Student: Which surface of the target does this minibinder cover?

Tutor: The target is a VOC domain-containing protein from Bacillaceae, and the binder lays its strands across the C-terminal helix and a nearby loop. All structures and binding changes here are computed, and none is confirmed by measurement.

Student: The target sequence is: MIKGLYEAHLPVCNLEISIPFYESLGLKLYKRDKDIAFFWIVENESWIGLWEGKEYKVNYHPALRHIAFQVSLHDLENAIHWLKQKGISARKDFGMEPIEPIVFPELAHASVYFNDPDGNSLEFITQLPVGLPKAEKMYLSEWKKQVQASLIDKV

The starting binder, our first reference, is: SRWRDLESGRVAALGDGTSPTLQDSDDLTASIELEPSDSGRTAHGTLVWRDTNGAEVVLEADFERVPN

Co-folded model of the target and the binder:
Amino acid sequence: MIKGLYEAHLPVCNLEISIPFYESLGLKLYKRDKDIAFFWIVENESWIGLWEGKEYKVNYHPALRHIAFQVSLHDLENAIHWLKQKGISARKDFGMEPIEPIVFPELAHASVYFNDPDGNSLEFITQLPVGLPKAEKMYLSEWKKQVQASLIDKV
Amino acid sequence: SRWRDLESGRVAALGDGTSPTLQDSDDLTASIELEPSDSGRTAHGTLVWRDTNGAEVVLEADFERVPN
């Protein structure tokens, strides 16, 4: 029945600030109305909606105001630098400084976290080809070292 | 020839080019391809995982030749 996620929405304080920010991430503005802007995530398939409002503040909850964008492993490896070139600092999360992408080895995912101008939580995330069962979170370079060692031991 | 992965320190018996393709899991194959430098003392390696649909993920690694 369900085939995918079609849309997600974030509150913002000022679209004149938010629109350039999301365009700088490479997202294409699809539609702008008075208090709403829509950006394609995948053109003609899915979008993110930004809703301007006076009462954009909500009580904190880690599941609110968070969007993760799927990226390739190659792009994730360069994501912290890429964000910095755009004036965006990657965010500390899960107790780890943003010096490298963070791997969650049991889930076989890697992520980089950052914020939009309103403090909405953004994430670049990629699926990894192999996981490490029962391993704790680690930096991408350590995951690579372990996965390479495992493959090399098998040849 | 034997080659050491500079990142992990592990040593593999690889030819001067490509490892055999191996079954890394039920739905993944993997291989290592080496491109030796002109001196033959070092090599750039490409580690490739491929799923049953032909999608692939590539990691790059640097190797040095281990004297026999």
């Amino acid at each position: 029945m369900i085939k995918g996620l079609y849309e997600a929405h974030l509150p913002v304080c000022n679209l004149e600030i938010s629109i350039p920010f999301y365009e700088s991430l490479g997202l294409k503005l699809y539609k702008r109305d008075k208090d709403i802007a829509f950006f394609w995530i995948v053109e003609n398939e899915s979008w993110i909606g930004l809703w301007e409002g006076k009462e954009y503040k909500v009580n904190y909850h880690p599941a609110l105001r968070h969007i993760a964008f799927q990226v390739s492993l190659h792009d994730l490896e360069n994501a912290i630098h890429w964000l910095k070139q755009k004036g965006i600092s990657a965010r500390k999360d899960f107790g780890m400084e943003p010096i490298e992408p963070i791997v969650f080895p049991e889930l076989a995912h890697a992520s980089v976290y950052f914020n939009d101008p309103d403090g909405n939580s953004l994430e670049f995330i990629t699926q990894l080809p192999v996981g490490l069962p029962k391993a704790e979170k680690m930096y991408l370079s350590e995951w690579k070292k372990q996965v390479q060692a495992s493959l090399i031991d098998k040849v | 020839s034997r080659w050491r992965d500079l990142e992990s320190g592990r040593v593999a018996a690889l030819g001067d080019g490509t490892s055999p393709t191996l079954q890394d899991s039920d739905d993944l194959t993997a291989s290592i391809e080496l491109e030796p430098s002109d001196s033959g003392r070092t090599a750039h390696g490409t580690l490739v995982w491929r799923d049953t649909n032909g999608a692939e993920v590539v990691l790059e690694a640097d190797f040095e030749r281990v004297p026999n």

How do I tell their residues apart?

Tutor: Numbers up to 68 refer to the binder here, and higher ones to the target. Each variant is built on the reference, meaning the best design so far.

Student: Would you keep the D5L variant or drop it?

Tutor: Drop it; predicted binding suffers. The binder's Asp5, on the first strand, hydrogen-bonds to the target's Gln148 and rests against Ile152. A leucine side chain cannot make that bond, which may explain the loss, but this variant's placement is too uncertain to describe its contacts.

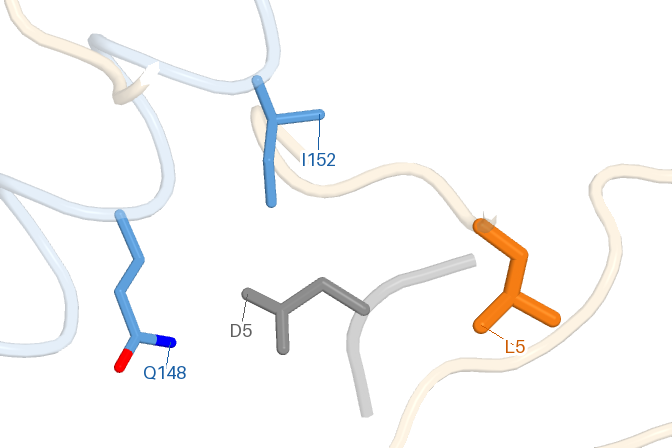
D5L laid onto the earlier pose, with the old side chain gray, the new one orange and target residues Gln148 and Ile152 blue. Each close-up shows one of several predicted models, with close polar atoms joined by dashes; a bond that most other predictions lack is treated as absent in the text.

Student: Would D51R be expected to raise or lower binding?

Tutor: Raise it, most likely by a lot, so this becomes the reference. Asp51, on the fifth strand, has no stable partner. Arginine lies against the target's Pro129 and hydrogen-bonds to its backbone, plausibly because it is longer and can donate to a carbonyl oxygen. Nearby, the binder's Asn53 and Ala55 engage Gln127, although Leu59 loses Trp143.

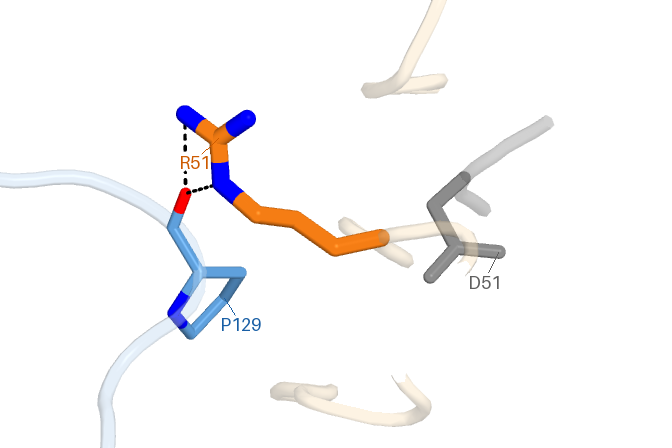
D51R beside target Pro129.

Student: True or false: I32V with W49F changes binding very little.

Tutor: False; modelled binding deteriorates. Ile32, on the fourth strand, meets the target's Leu151 and Val155, whereas valine only grazes Leu151. On the fifth strand, phenylalanine keeps tryptophan's contacts with Pro129, Val147 and Leu151 but loses Val130 and Gln148. Both smaller side chains seem to underfill this largely hydrophobic surface, and either could be responsible.

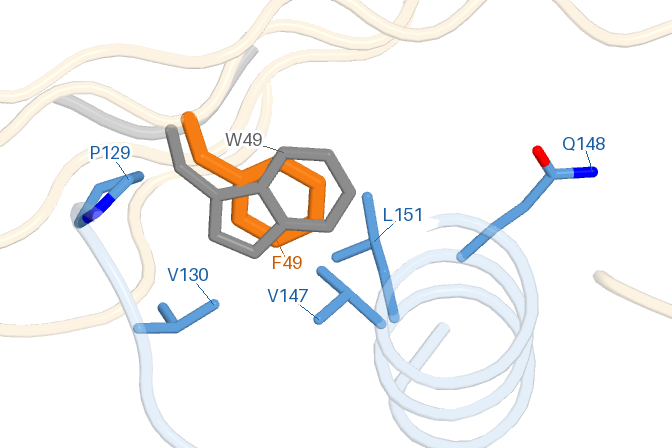
W49F among target Pro129, Val130, Val147, Gln148 and Leu151.

Student: How does S8D compare with the reference in affinity?

Tutor: It matches closely in the prediction and is not carried forward. Ser8 sits in a loop without a lasting contact, and aspartate merely brushes the target's Ala149. The binder's Glu7 loses its salt bridge to Lys145, and Thr21 replaces Leu22 against Val155, with no evident net effect.

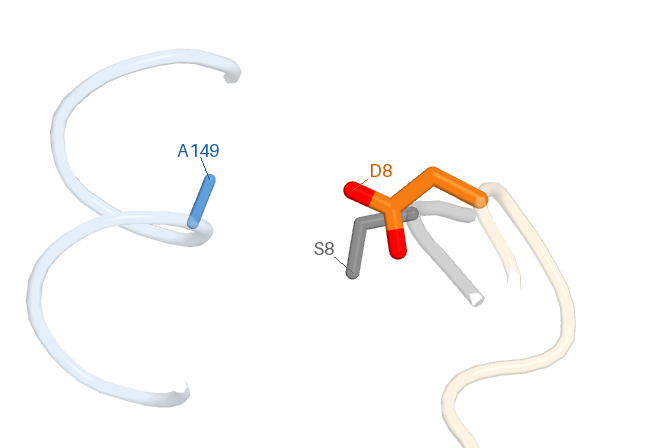
S8D near target Ala149.

Student: Would you keep or drop A13D with V48T?

Tutor: Keep it; predicted binding improves, and both mutations join the reference. Ala13, on the second strand, skims the target's Val155, while aspartate has no firm contact there. Position 48, on the fifth strand, holds no contact as valine or threonine. The contacts don't explain the gain, and neither mutation can be credited alone.

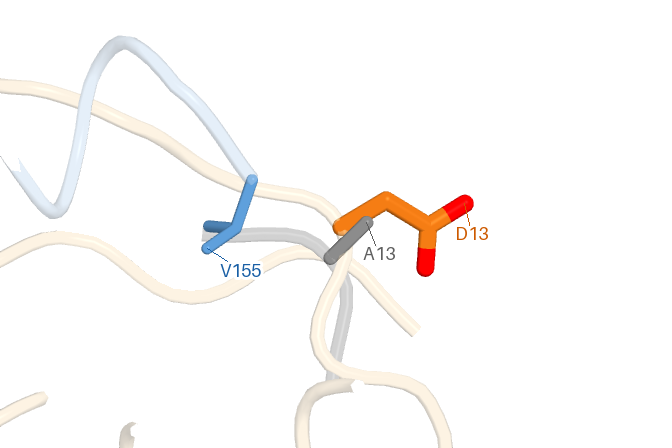
A13D with target Val155.

Student: Should P20V with S31I raise or lower binding?

Tutor: Raise it, most likely, and the pair is carried forward. Pro20, on the third strand, has no regular partner, but valine settles against the target's Val155. Position 31, on the fourth strand, only grazes Leu151 before and after. Hydrophobic cover for the target's last residue is a plausible benefit, but the mutations come together and other contacts shift: the binder's Arg10 gains Ile152, for example, while Ile32 loses it.

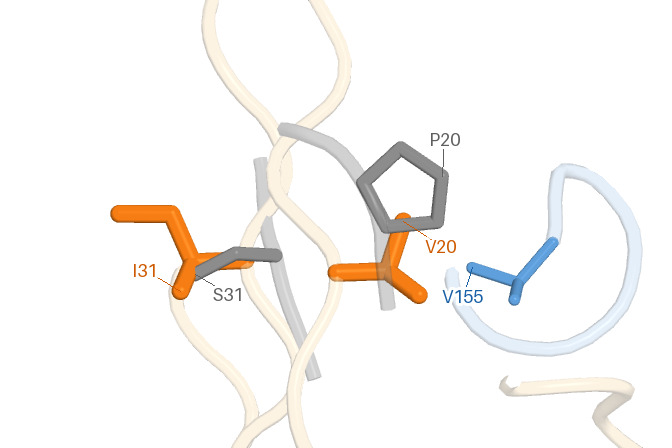
P20V and S31I with target Val155, the old binder laid onto the new pose.

Student: True or false: E7V with R51Q makes little difference to binding.

Tutor: False; computed binding deteriorates sharply. In its loop, Glu7 forms a salt bridge with the target's Lys145. Valine touches Lys145 and Gln148 but has no charge to offer. Glutamine at 51 gives up both the packing and the backbone hydrogen bond at Pro129. With both polar links gone at once, the cost cannot be divided between them.

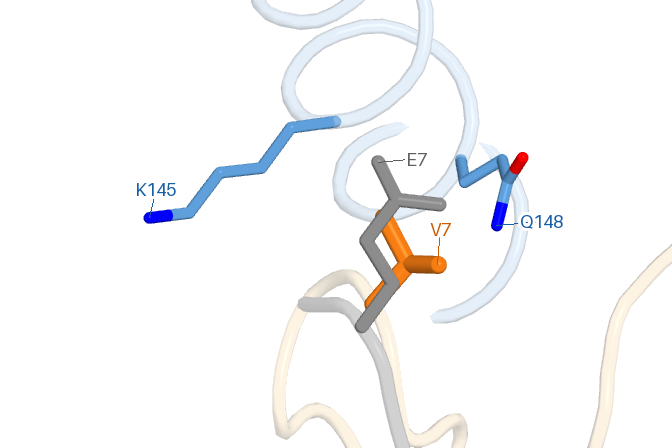
E7V beside target Lys145 and Gln148, the old binder laid onto the new pose.

Student: How does the variant with D13W and L28T compare in affinity?

Tutor: It is predicted to fall short of the reference. Tryptophan at 13 only skims the target's Val155, as aspartate now does. On the fourth strand, Leu28 rests against Val130, and threonine trades that for a hydrogen bond to the backbone of Pro129. The binder's Trp49 also loses its bond to the backbone of Val147. Perhaps the new bond fails to repay those losses, though D13W may contribute.

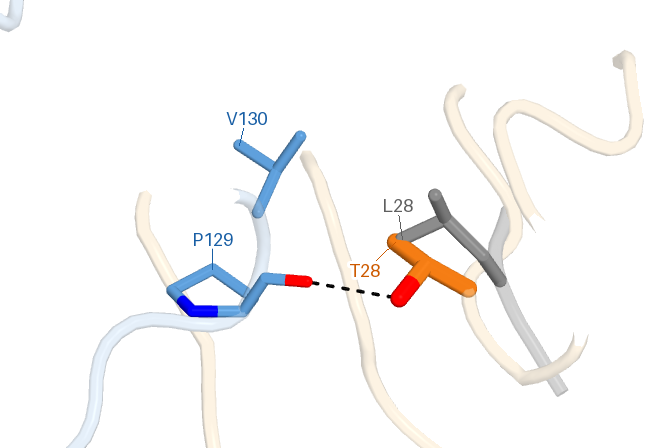
L28T beside target Pro129 and Val130.

Student: Is E56D one to keep or drop?

Tutor: Drop it; predicted binding suffers badly. Glu56, on the sixth strand, lightly brushes the target's Leu73 and Pro129, and the shorter aspartate holds neither. That hardly explains so large a loss. The effect may be indirect, since packing also disappears between Asp24 and Lys154, Leu28 and Val130, and Leu47 and Ile152.

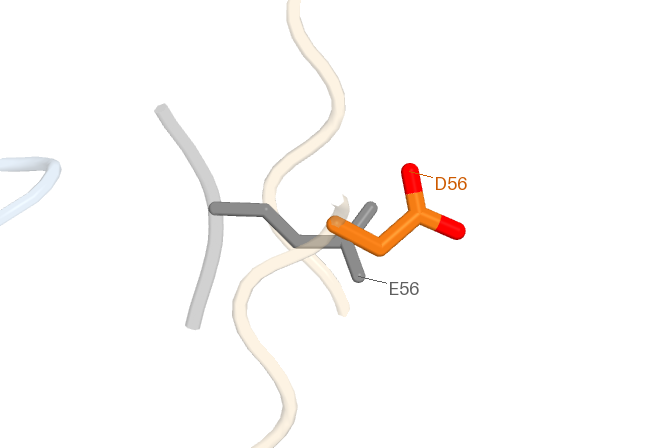
E56D with the old binder laid onto the new pose and no target residue near enough to draw.

Student: Would you expect A61L to raise or lower binding?

Tutor: Lower it, most likely. Ala61, on the sixth strand, just reaches the target's Gln148, and leucine makes fuller contact. However, the binder's Phe63 comes off Ile152, and Glu7 stops packing against Lys145. The extra bulk may crowd a spot where alanine lets its neighbours sit close to the helix.

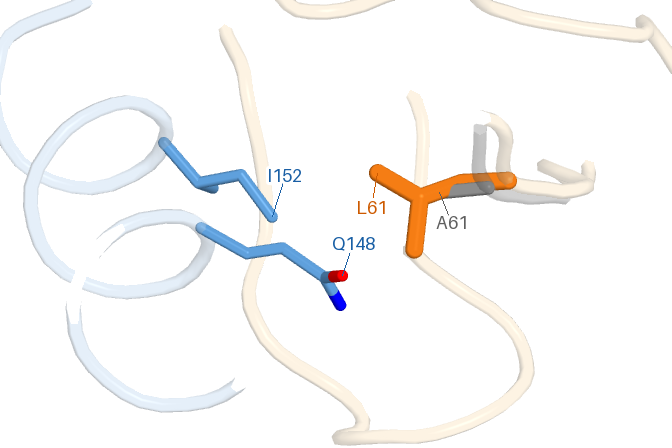
A61L near target Gln148 and Ile152.

Student: True or false: V57T changes binding very little.

Tutor: False; binding is predicted to deteriorate greatly. Val57, also on the sixth strand, nestles among the target's Leu73, Pro129 and Trp143, while threonine retains only Pro129. The two are similar in shape, but threonine swaps a methyl for a hydroxyl, which probably suits this nonpolar patch poorly. Burying a hydroxyl is costly unless something replaces its hydrogen bonds to water.

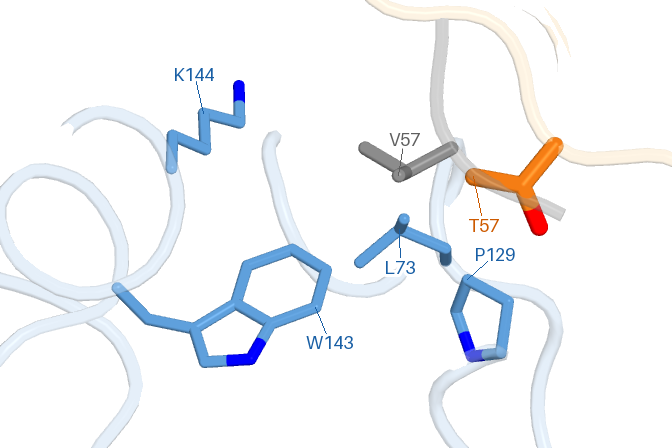
V57T among target Leu73, Pro129, Trp143 and Lys144.

Student: Where does D13M stand against the reference in affinity?

Tutor: About level in the prediction, so Asp13 stays. Methionine lies against the target's Val155, which aspartate only skims, while the binder's Glu7 loses its packing with Lys145. More contact from position 13 apparently brings little net benefit.

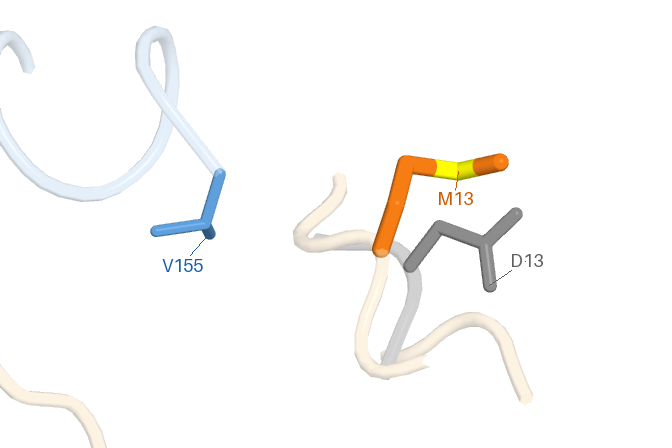
D13M beside target Val155.

Student: Would you keep G17D or drop it?

Tutor: Either way; computed binding doesn't shift appreciably, and the reference retains Gly17. Neither residue engages the target from this loop, which may be why the charge is tolerated. The binder's Leu14 and Leu22 pick up contact with Val155 without changing the outcome.

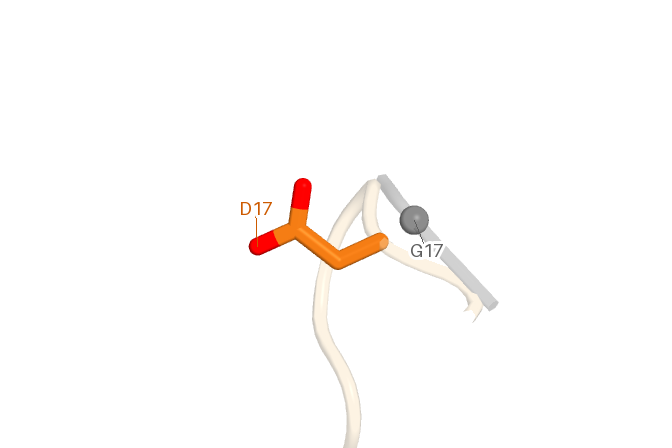
G17D, with no target residue near enough to draw.

Student: Is A55I likely to raise or lower binding?

Tutor: Neither; it is expected to leave binding about the same, so Ala55 stays. From the sixth strand, alanine already meets the target's Gln127 and Pro129. Isoleucine adds Leu128, but the binder's Asn53 loses its hydrogen bond to Gln127. The gain and loss may cancel.

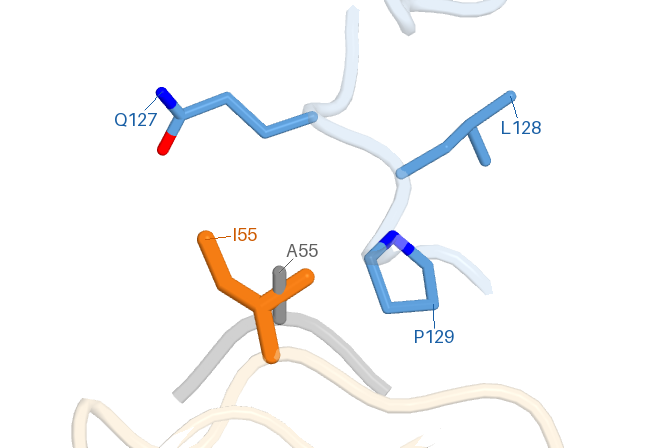
A55I beside target Gln127, Leu128 and Pro129.

Student: True or false: A12P with L47F leaves binding much as it is.

Tutor: False; modelled binding falls steeply. Position 12, on the second strand, switches from the target's Val155 to Ile152. Position 47, on the fifth, keeps Ile152 but exchanges Leu151 for Gln148. The hydrogen bonds from Asp5 to Gln148 and from Trp49 to Val147 vanish. Proline lacks the backbone NH used in strand pairing, and phenylalanine may be too bulky, so either could unsettle the fit.

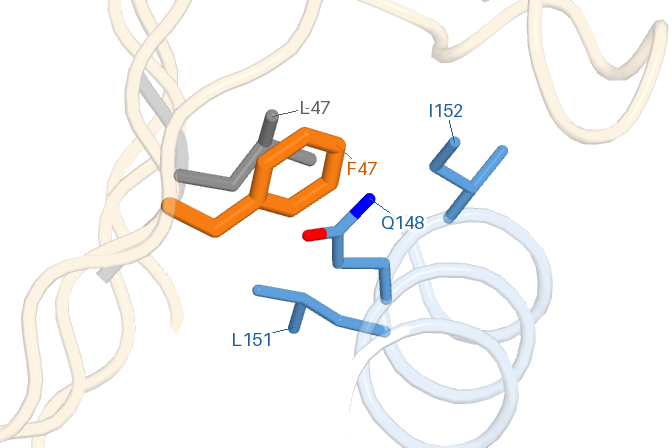
L47F near target Gln148, Leu151 and Ile152.

Student: How does R10W with L28I compare in affinity?

Tutor: It falls far short of the reference in the prediction. Arg10, on the second strand, lies along the target's Ala149 and Ile152 and forms a salt bridge with Asp153. Tryptophan preserves the nonpolar contacts but loses Asp153. Isoleucine at 28 only grazes Pro129 and Val130, where leucine sits firmly on Val130. Lost charge pairing and altered branching could both matter.

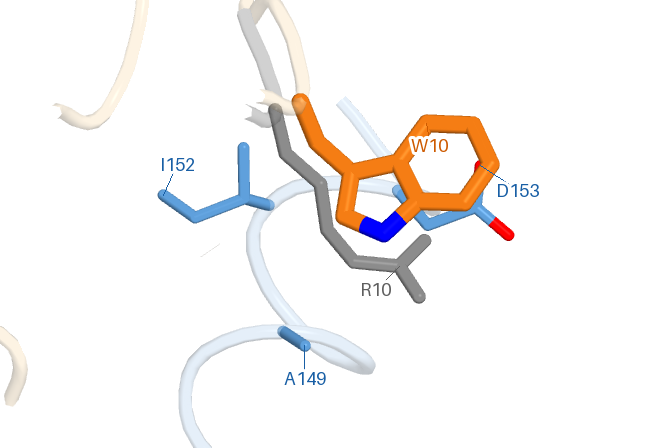
R10W beside target Ala149, Ile152 and Asp153.

Student: Would you keep the R51M variant or drop it?

Tutor: Drop it; predicted binding suffers heavily. Methionine still lies against the target's Pro129 but cannot donate arginine's hydrogen bond. Packing against Lys154 and Val130 also thins elsewhere. Since aspartate and glutamine make no such bond either, this position seems to need both length and a donor at the tip.

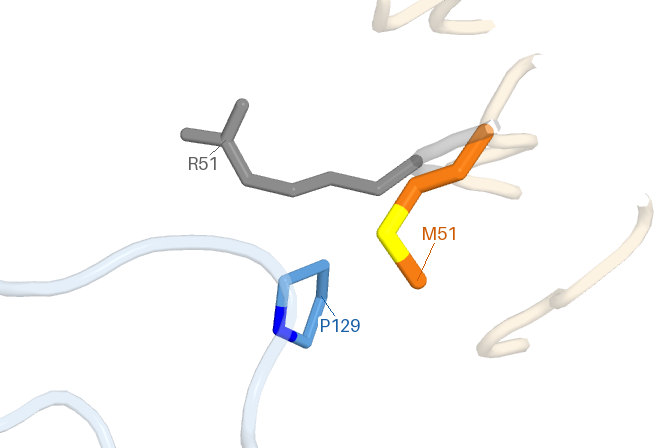
R51M beside target Pro129.

Student: Which design comes out best overall?

Tutor: The one carrying D51R, A13D, V48T, P20V and S31I. It is predicted to bind far better than the start, and its interface is modelled with confidence. Its sequence is: SRWRDLESGRVADLGDGTSVTLQDSDDLTAIIELEPSDSGRTAHGTLTWRRTNGAEVVLEADFERVPN

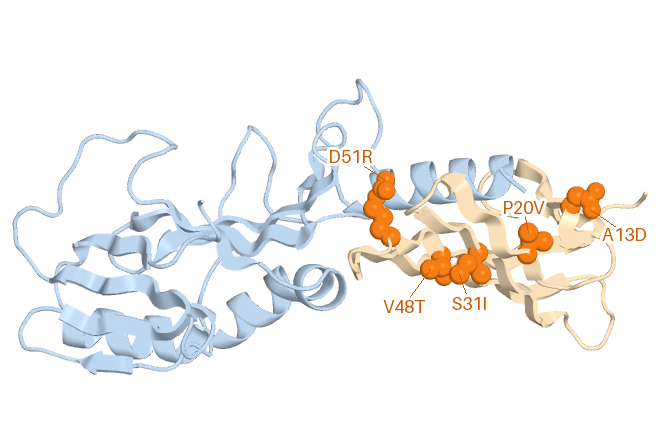
The whole final complex, with the target pale blue, the binder pale orange and side chains that differ from the start as orange spheres.

Student: What does this target want from a binder, then?

Tutor: The predictions favor a closely fitted hydrophobic centre. The binder's Trp49 spans the target's loop and helix, while Val57 fills the patch at Leu73, Pro129 and Trp143. Aliphatic side chains at 20, 32 and 47 cover Leu151, Ile152 and Val155, and Leu28 covers Val130. Among these binder positions, only 57 is changed on its own, so the others are less certain.

Around that centre, they favor polar side chains that reach a definite partner, most clearly Arg51 at the backbone of the target's Pro129. More tentatively, they support Asp5 at Gln148, Glu7 at Lys145 and Arg10 at Asp153. Binder positions 8, 13, 17 and 55 show some tolerance.

They argue against a hydroxyl at 57, a shorter acid at 56, extra bulk at 61, shrinking 32 and 49 together, and pairing proline at 12 with phenylalanine at 47. Above all, they favor keeping the nonpolar fit intact while a long hydrogen-bond donor at 51 holds the target's loop.